The binder covers a largely helical surface of Lactococcus arsenate reductase, where aromatic side chains lie beside loops bearing charged residues.

Target sequence: MNMENITIYYKENSDACTKAMDWFEKNNITVNMKKIDTITHREIFQLIYLSGLDVSDILRKLHMYSFLEQKNKWKLNKLRFGESLSFLERHTELLELPIVLSNEKAVSGYNEEQLKSFLL

Starting minibinder, 70 residues: MSELVEKYARAIAELIGAAEAMDELYDEQPEALKEIEKRMEENPEFRKPFERSKKIMEREKKRRKRTAAQ

A model of the two together, with the target as the first chain:
């Protein structure tokens, strides 16, 4: 039986991350948990490649950005695609969390409908 | 030239350095991009990764236009 290895990138004190962890637990799906500051540009590319999202789709929705975070988002918007992934590796605070990755699927943020694709 | 095309085709096919390769191809090396498309017809191992990468770059082009309009 081929079991898919699933990794959740998370941060502490995130309701969305807690909801995702609870969802996988409720559905008896084992996952690897990694803190978001360990993500690399390869996994960020994997997210975009597998999900079909673009760079703006994987960013936190604006509601509470510090001045520095707003400046970093402005810098990000001017970068080419590859440059933006390397930038996000260094500025993971801009990413929408959790990030759920496997070899075949990727999800940005807590989205129960998309997470259902991991069932069977 | 030919070595450059092979380098980019390999990077995209293996997804190693694909994001950097796509930046260079689309912004700086349009002739290499044409040669890779020709090579795609000759070597099916490059076809799927290259087509996926093209879709990514098309979406990124649209994203950059949206952010430029803000």
């Amino acid at each position: 039986m081929n079991m898919e290895n699933i990794t959740i990138y998370y941060k502490e004190n995130s309701d969305a991350c807690t909801k995702a962890m609870d969802w996988f637990e409720k559905n008896n799906i084992t996952v690897n948990m990694k803190k978001i500051d360990t993500i690399t540009h390869r996994e960020i590319f994997q997210l975009i490649y597998l999900s079909g999202l673009d760079v703006s789709d994987i960013l936190r929705k604006l509601h509470m950005y510090s001045f520095l975070e707003q400046k970093n988002k402005w810098k990000l918007n001017k970068l080419r695609f590859g440059e933006s992934l390397s930038f996000l590796e260094r500025h993971t605070e801009l990413l929408e969390l959790p990030i759920v990755l496997s070899n075949e699927k990727a999800v940005s943020g807590y989205n129960e409908e998309q997470l259902k694709s991991f069932l069977l | 030239m030919s070595e450059l095309v092979e380098k980019y085709a390999r990077a995209i096919a293996e997804l190693i350095g694909a994001a950097e390769a796509m930046d260079e191809l689309y912004d700086e090396q349009p002739e290499a991009l044409k040669e890779i498309e020709k090579r795609m017809e000759e070597n099916p191992e490059f076809r799927k990764p290259f087509e996926r990468s093209k879709k990514i770059m098309e979406r990124e082009k649209k994203r950059r236009k949206r952010t430029a309009a803000q």

All structures and binding outcomes here are computed, not measured. Each trial makes swaps in the template, the best binder so far, which stays unchanged unless a variant beats it.

## Trial 1

Is p.Met57Tyr with p.Thr67Glu harmful or helpful?

Result: Very helpful, by prediction, and both swaps enter the template. Binder Tyr57 keeps methionine's contact with target Phe81, plausibly benefiting from pairing two aromatic rings. Glu67 only grazes target Asn77, where threonine packs. Neither swap can take sole credit.

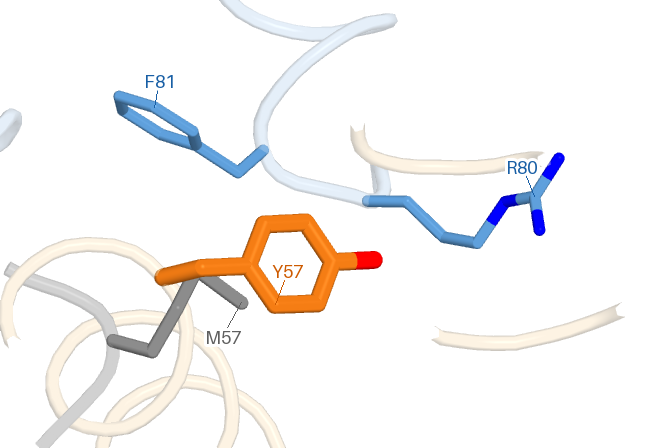
The p.Met57Tyr swap beside target Arg80 and Phe81, with the old side chain gray, the new orange and target residues blue. In every panel, a dashed line is a polar contact in that particular model; the text goes by what most predictions agree on, which may be fewer bonds.

## Trial 2

How should p.Arg52Gln with p.Ile56Val rank against the template?

Result: Below it in predicted binding. Binder Gln52 still meets target Tyr49 but loses arginine's hydrogen bond to its backbone. The smaller Val56 keeps target Phe81 while giving up Ile48 and Tyr49. Reach may matter at both positions.

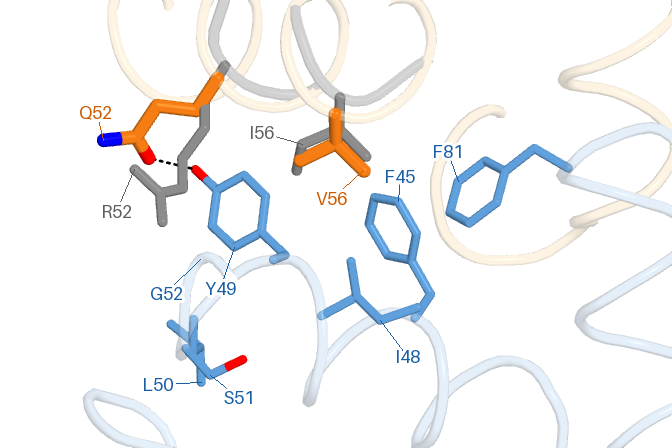
The p.Arg52Gln and p.Ile56Val swaps near target Ile48, Tyr49 and Phe81.

## Trial 3

Does p.Glu20Phe with p.Glu60Asn enhance binding?

Result: No, predicted binding falls sharply. Binder Phe20 cannot make glutamate's hydrogen bond to target His41. The shorter Asn60 retains target Phe81 but loses Asp54 and Val55, including a backbone hydrogen bond. Either swap could be responsible.

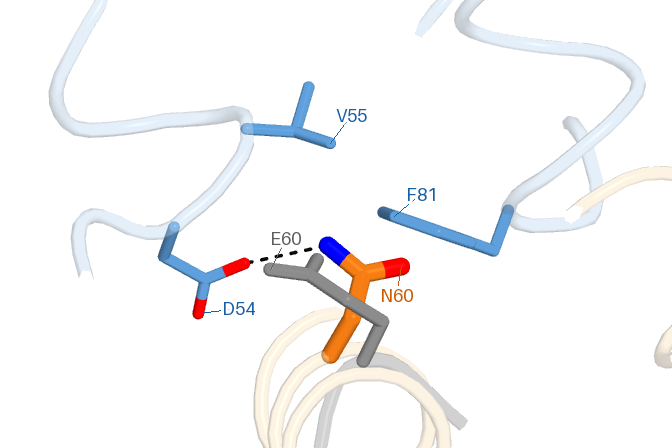
The p.Glu60Asn swap near target Asp54, Val55 and Phe81.

## Trial 4

Would a variant with p.Ile16Val and p.Ala19Arg bind less well than the template?

Result: Yes, far less well, by prediction. In the template, binder Ile16 rests against target Arg42, and Ala19 against target Leu85. Arginine may be too bulky for alanine's place, but the variant cannot be positioned reliably.

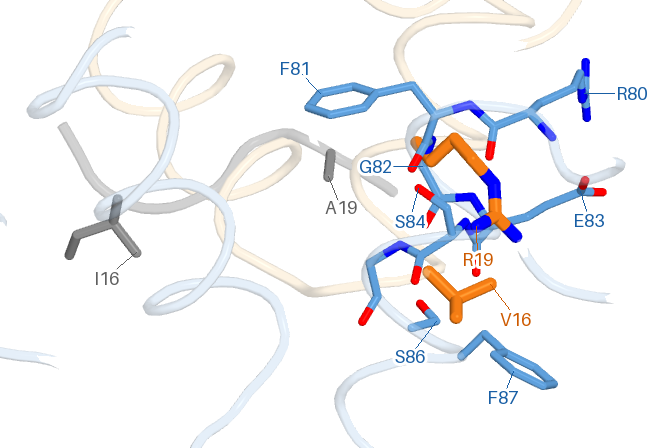
The p.Ile16Val and p.Ala19Arg swaps, overlaid on the template's pose, near target Phe81 and Leu85.

## Trial 5

Is p.Gln29His with p.Glu60Met harmful or helpful?

Result: Very harmful, the prediction suggests. Binder Gln29 has no stable target contact, whereas Glu60 hydrogen-bonds to the backbone of target Val55. Methionine cannot replace that bond, though without a trustworthy complex the cause stays uncertain.

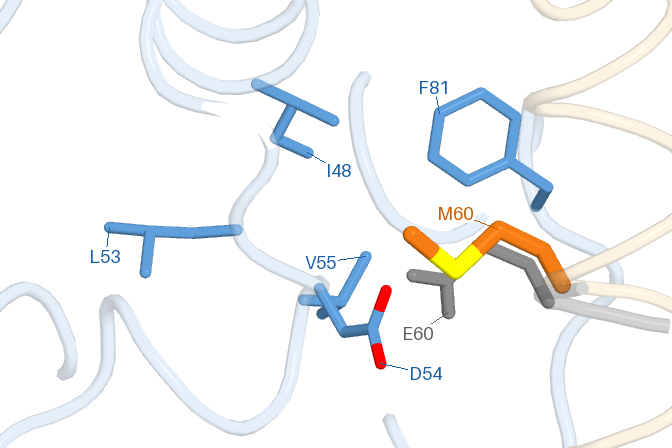
The p.Glu60Met swap near target Asp54, Val55 and Phe81.

## Trial 6

Where does p.Asp27Ile with p.Arg64Phe rank against the template?

Result: Far below it in predicted binding, with no dependable placement. In the template, binder Asp27 forms a salt bridge with target Arg80, and Arg64 lies against target Leu79 and Arg80. Hydrophobic replacements may suit this charged loop poorly.

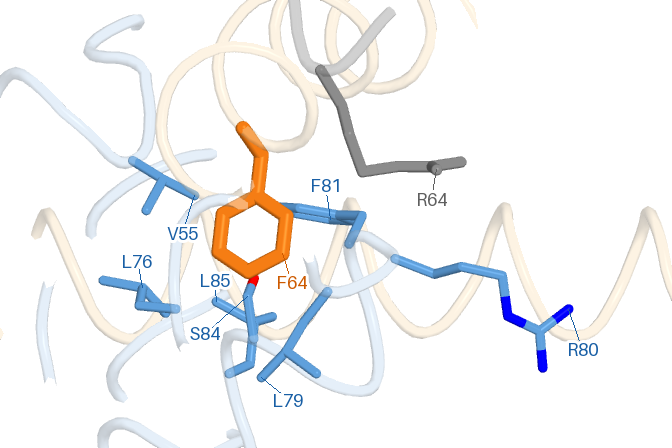
The p.Arg64Phe swap, overlaid on the template's pose, near target Leu79 and Arg80.

## Trial 7

Does p.Arg52Glu with p.Glu60Met enhance binding?

Result: No, it greatly reduces predicted binding. The swaps remove binder side chains that hydrogen-bond to the target backbone at Tyr49 and Val55. Those losses may contribute, but the new contacts are unresolved.

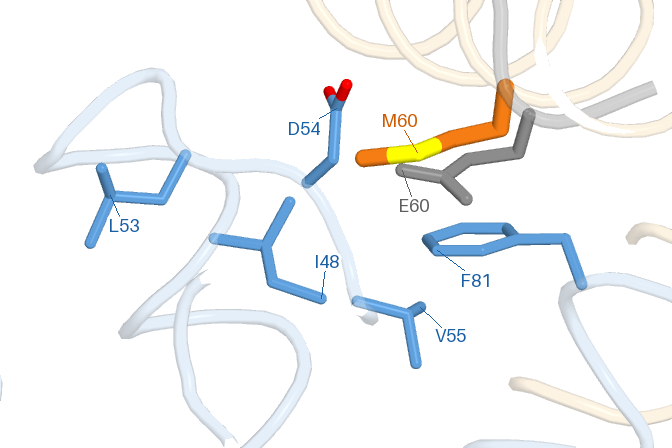
The p.Glu60Met swap with target Ile48, Val55 and Phe81.

## Trial 8

Would a variant with p.Pro49Met and p.Arg63His bind less well than the template?

Result: Yes, it is expected to. Binder residue 49 only brushes target Tyr49 either way. His63 settles on target Asp54, replacing arginine's light, scattered contacts, while binder Arg64 shifts from target Leu79 toward Phe81 and Ser84. These mixed changes offer no clear explanation.

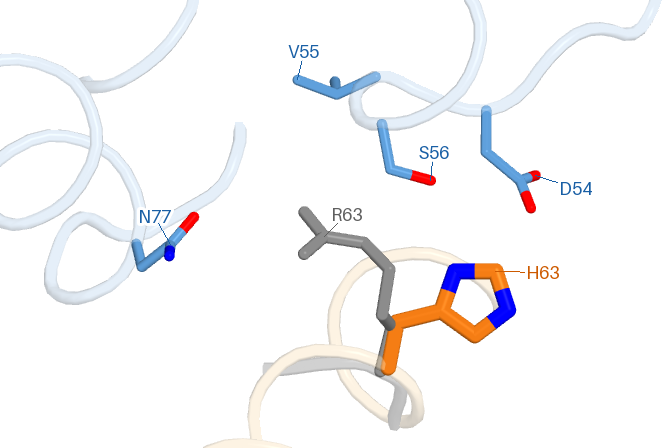
The p.Arg63His swap near target Asp54, Ser56 and Asn77.

## Trial 9

Is p.Glu20His with p.Asp23Asn harmful or helpful?

Result: Very harmful to predicted binding, leaving no credible complex. In the template, binder Glu20 hydrogen-bonds to target His41, while Asp23 pairs with target Arg80 and bonds to the backbone of Gly82 and Glu83. A negative charge often suits the start of a helix, so neutral asparagine may be a poor substitute.

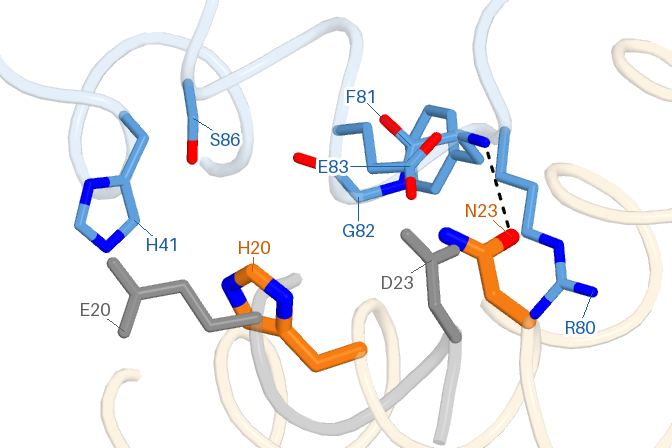
The p.Glu20His and p.Asp23Asn swaps near target His41, Arg80, Gly82 and Glu83.

## Trial 10

How should p.Pro49Thr with p.Glu60Met rank against the template?

Result: Far below it in computed binding. Binder Pro49 hardly meets target Tyr49, while Glu60 engages target Asp54, Val55 and Phe81. The variant's placement is uncertain, but repeated setbacks suggest that Met60 is unhelpful in these surroundings.

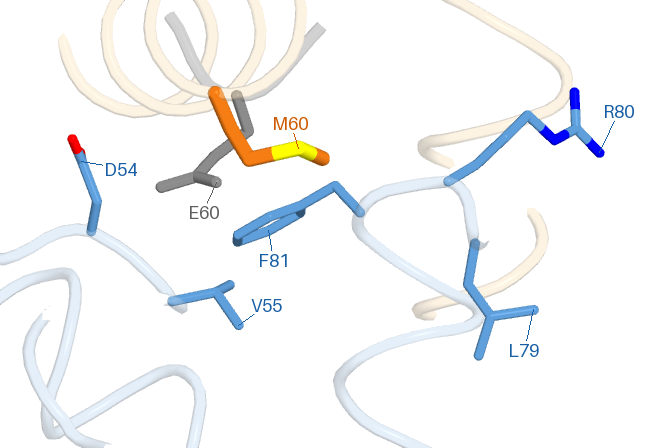
The p.Glu60Met swap beside target Val55, Leu79 and Phe81.

## Trial 11

Does p.Arg59Leu with p.Glu67Ala enhance binding?

Result: No, modelled binding drops steeply. Binder Arg59 hydrogen-bonds to the backbone of target Gly52 and Leu53, which leucine's side chain cannot do. That loss probably outweighs the closer contact of Ala67 with target Asn77.

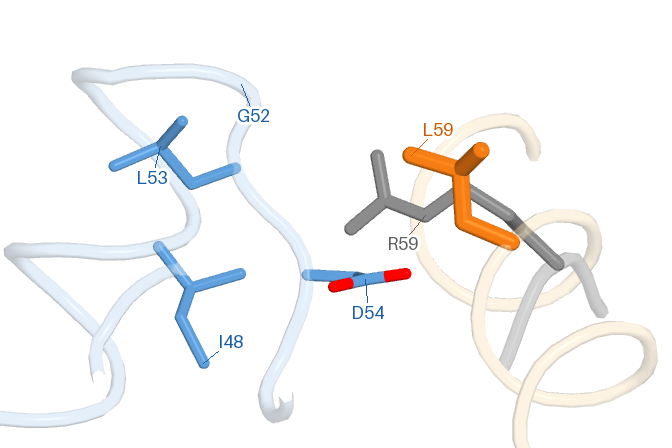
The p.Arg59Leu swap near target Gly52, Leu53 and Asp54.

## Trial 12

Would a variant with p.Ser53Leu and p.Glu60Met bind less well than the template?

Result: No, it is predicted to bind better, and it becomes the template. Binder Leu53 presses against target Phe45 and Tyr49, which serine scarcely reaches. Met60 loses target Val55 but keeps Phe81 and removes a negative charge near Asp54. Since Met60 fares badly with other partners, leucine's hydrophobic packing probably makes the difference.

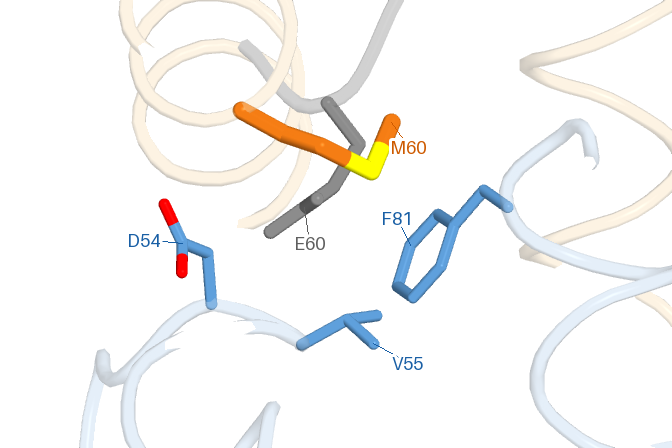
The p.Glu60Met swap with target Asp54, Val55 and Phe81.

## Trial 13

Is p.Arg52Glu with p.Arg59Lys harmful or helpful?

Result: Very harmful, by prediction, and no reliable arrangement emerges. In the template, binder Arg52 bonds to the target backbone at Tyr49 and Leu50, and Arg59 at Gly52. Glutamate cannot donate such hydrogen bonds, and lysine may lack the geometry.

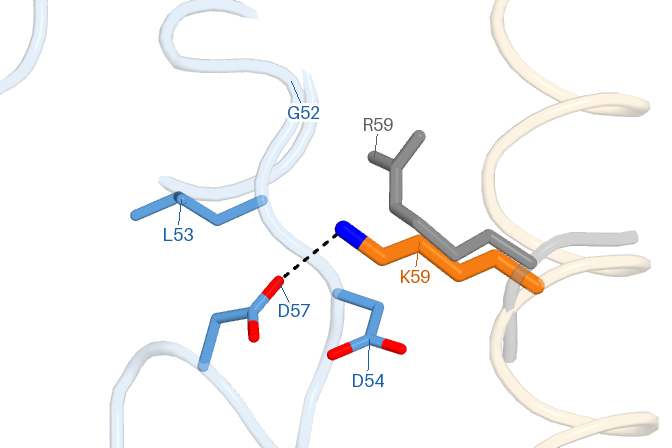
The p.Arg59Lys swap near target Gly52, Asp54 and Asp57.

## Trial 14

Where does p.Ile56Val with p.Arg59Lys rank against the template?

Result: Far below it in predicted binding. Binder Val56 keeps target Ile48 and Gly52 but loses Asp54. Lys59 trades the backbone bond to target Gly52 for a salt bridge with Asp57. Preserving hydrophobicity and charge seems insufficient when shape changes.

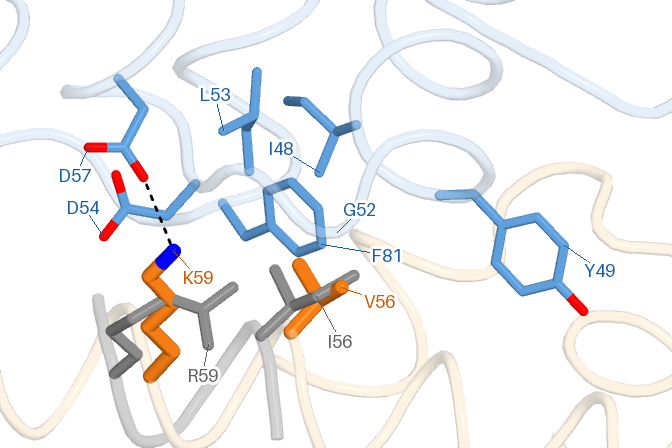
The p.Ile56Val and p.Arg59Lys swaps near target Ile48, Gly52 and Asp57.

## Trial 15

Does p.Pro49Thr with p.Met60Tyr enhance binding?

Result: Yes, predicted binding improves, and both swaps join the template. Where methionine meets target Asp54 and Phe81, binder Tyr60 spans target Val55, Leu79, Arg80, Phe81 and Ser84, and hydrogen-bonds to the Leu79 backbone. Thr49 loosens contact with target Tyr49, though removing proline might steady the binder's helix. Either swap may contribute.

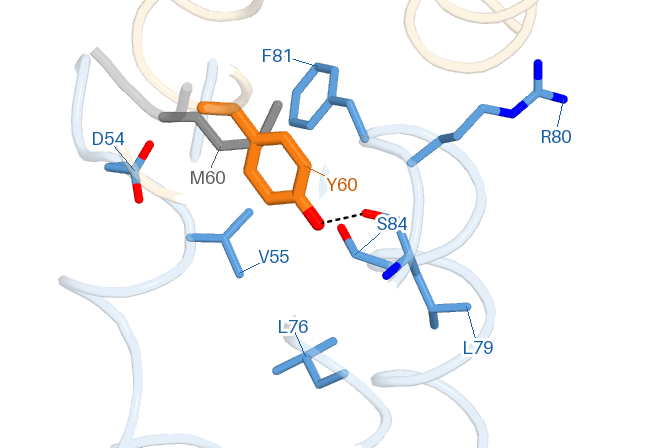
The p.Met60Tyr swap among target Val55, Leu79, Phe81 and Ser84.

## Trial 16

Would a variant with p.Asp23Thr and p.Tyr60Met bind less well than the template?

Result: Yes, far less well in the prediction, which yields no convincing complex. Binder Asp23 bonds to the target backbone from Arg80 to Glu83, and Tyr60 at Leu79. Because the previous template accommodates Met60, losing aspartate is the likelier cause.

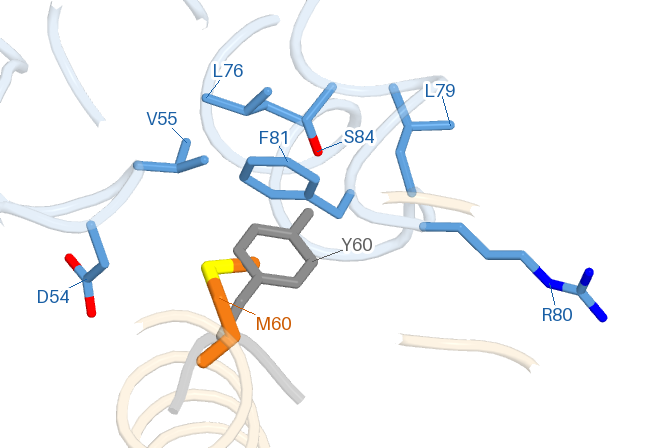
The p.Tyr60Met swap near target Leu79, Arg80 and Phe81.

## Trial 17

Is p.Ala19Arg with p.Tyr60Met harmful or helpful?

Result: Very harmful to computed binding. Binder Ala19 nestles against target Phe45 and Phe81, where a long, charged side chain probably fits badly. Tyrosine's bond to target Leu79 is also forfeited. The variant's own contacts cannot be established.

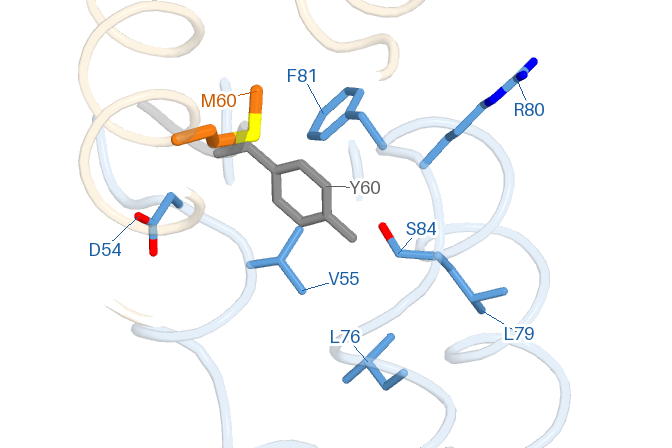
The p.Tyr60Met swap beside target Val55, Phe81 and Ser84.

## Trial 18

How should p.Leu15Ala with p.Arg64Glu rank against the template?

Result: Below it in expected binding. Binder Ala15 keeps target Phe45 but no longer reaches Tyr49. Glu64 merely skims target Asn77, Lys78 and Leu79, losing arginine's packing and its bond to the Leu79 backbone. Both losses plausibly count.

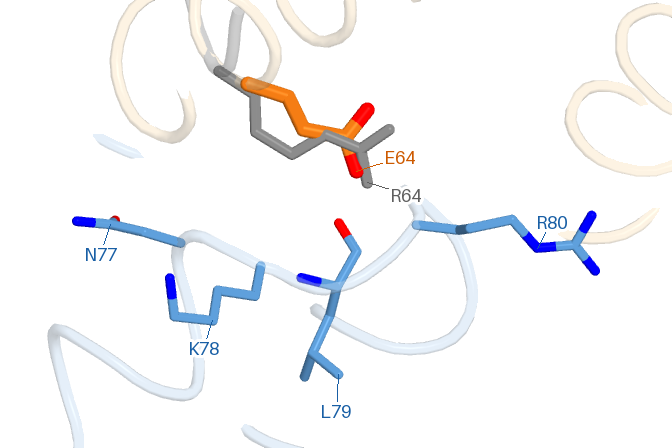
The p.Arg64Glu swap near target Asn77, Lys78 and Leu79.

## Trial 19

Does p.Tyr60Met with p.Arg63Thr enhance binding?

Result: No, predicted binding is about the same, so the template stays. Binder Met60 keeps target Val55 and Phe81 but loses the Leu79 bond. Thr63 replaces a salt bridge to target Asp54 with a hydrogen bond. New packing by binder Thr49 and Leu53 against target Tyr49 may compensate.

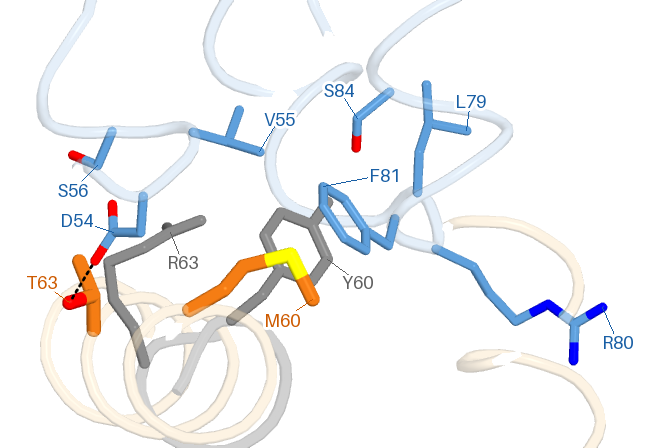
The p.Tyr60Met and p.Arg63Thr swaps near target Asp54, Val55, Leu79 and Phe81.

## What the predictions favor

The best design comes from trial 15 and is predicted to bind far better than the start. It carries p.Pro49Thr, p.Ser53Leu, p.Met57Tyr, p.Glu60Tyr and p.Thr67Glu.

Final sequence: MSELVEKYARAIAELIGAAEAMDELYDEQPEALKEIEKRMEENPEFRKTFERLKKIYERYKKRRKREAAQ

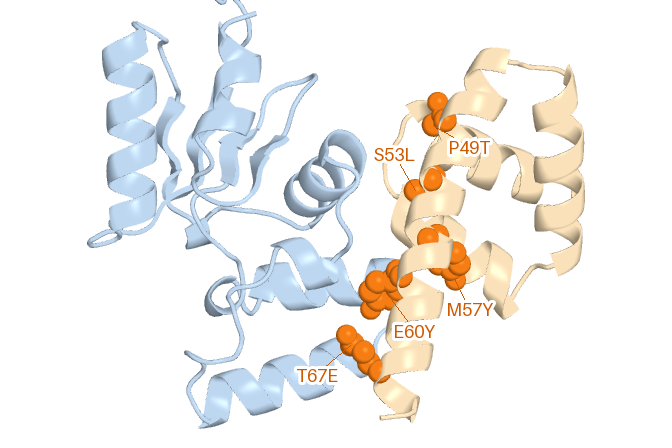
The final complex, with the target pale blue, the binder pale orange and side chains that differ from the start as orange spheres.

Because the swaps come in pairs, preferences at single positions are inferences. The predictions favor covering target Phe45, Tyr49 and Phe81 with hydrophobic and aromatic side chains: binder Leu15, Leu53, Ile56 and Tyr57, alongside a small Ala19. Tyrosine suits binder position 60, although methionine can serve when Leu53 is present.

Around this core, they favor hydrogen bonds to the target backbone from binder Asp23, Arg52, Arg59 and Arg64, with an acidic residue at 27 facing target Arg80. Binder positions 49 and 67 make little contact. The changes to avoid are arginine at 19, neutral replacements for Asp23, smaller side chains at 15 or 56, and loss of the backbone-binding arginines, even to lysine at 59.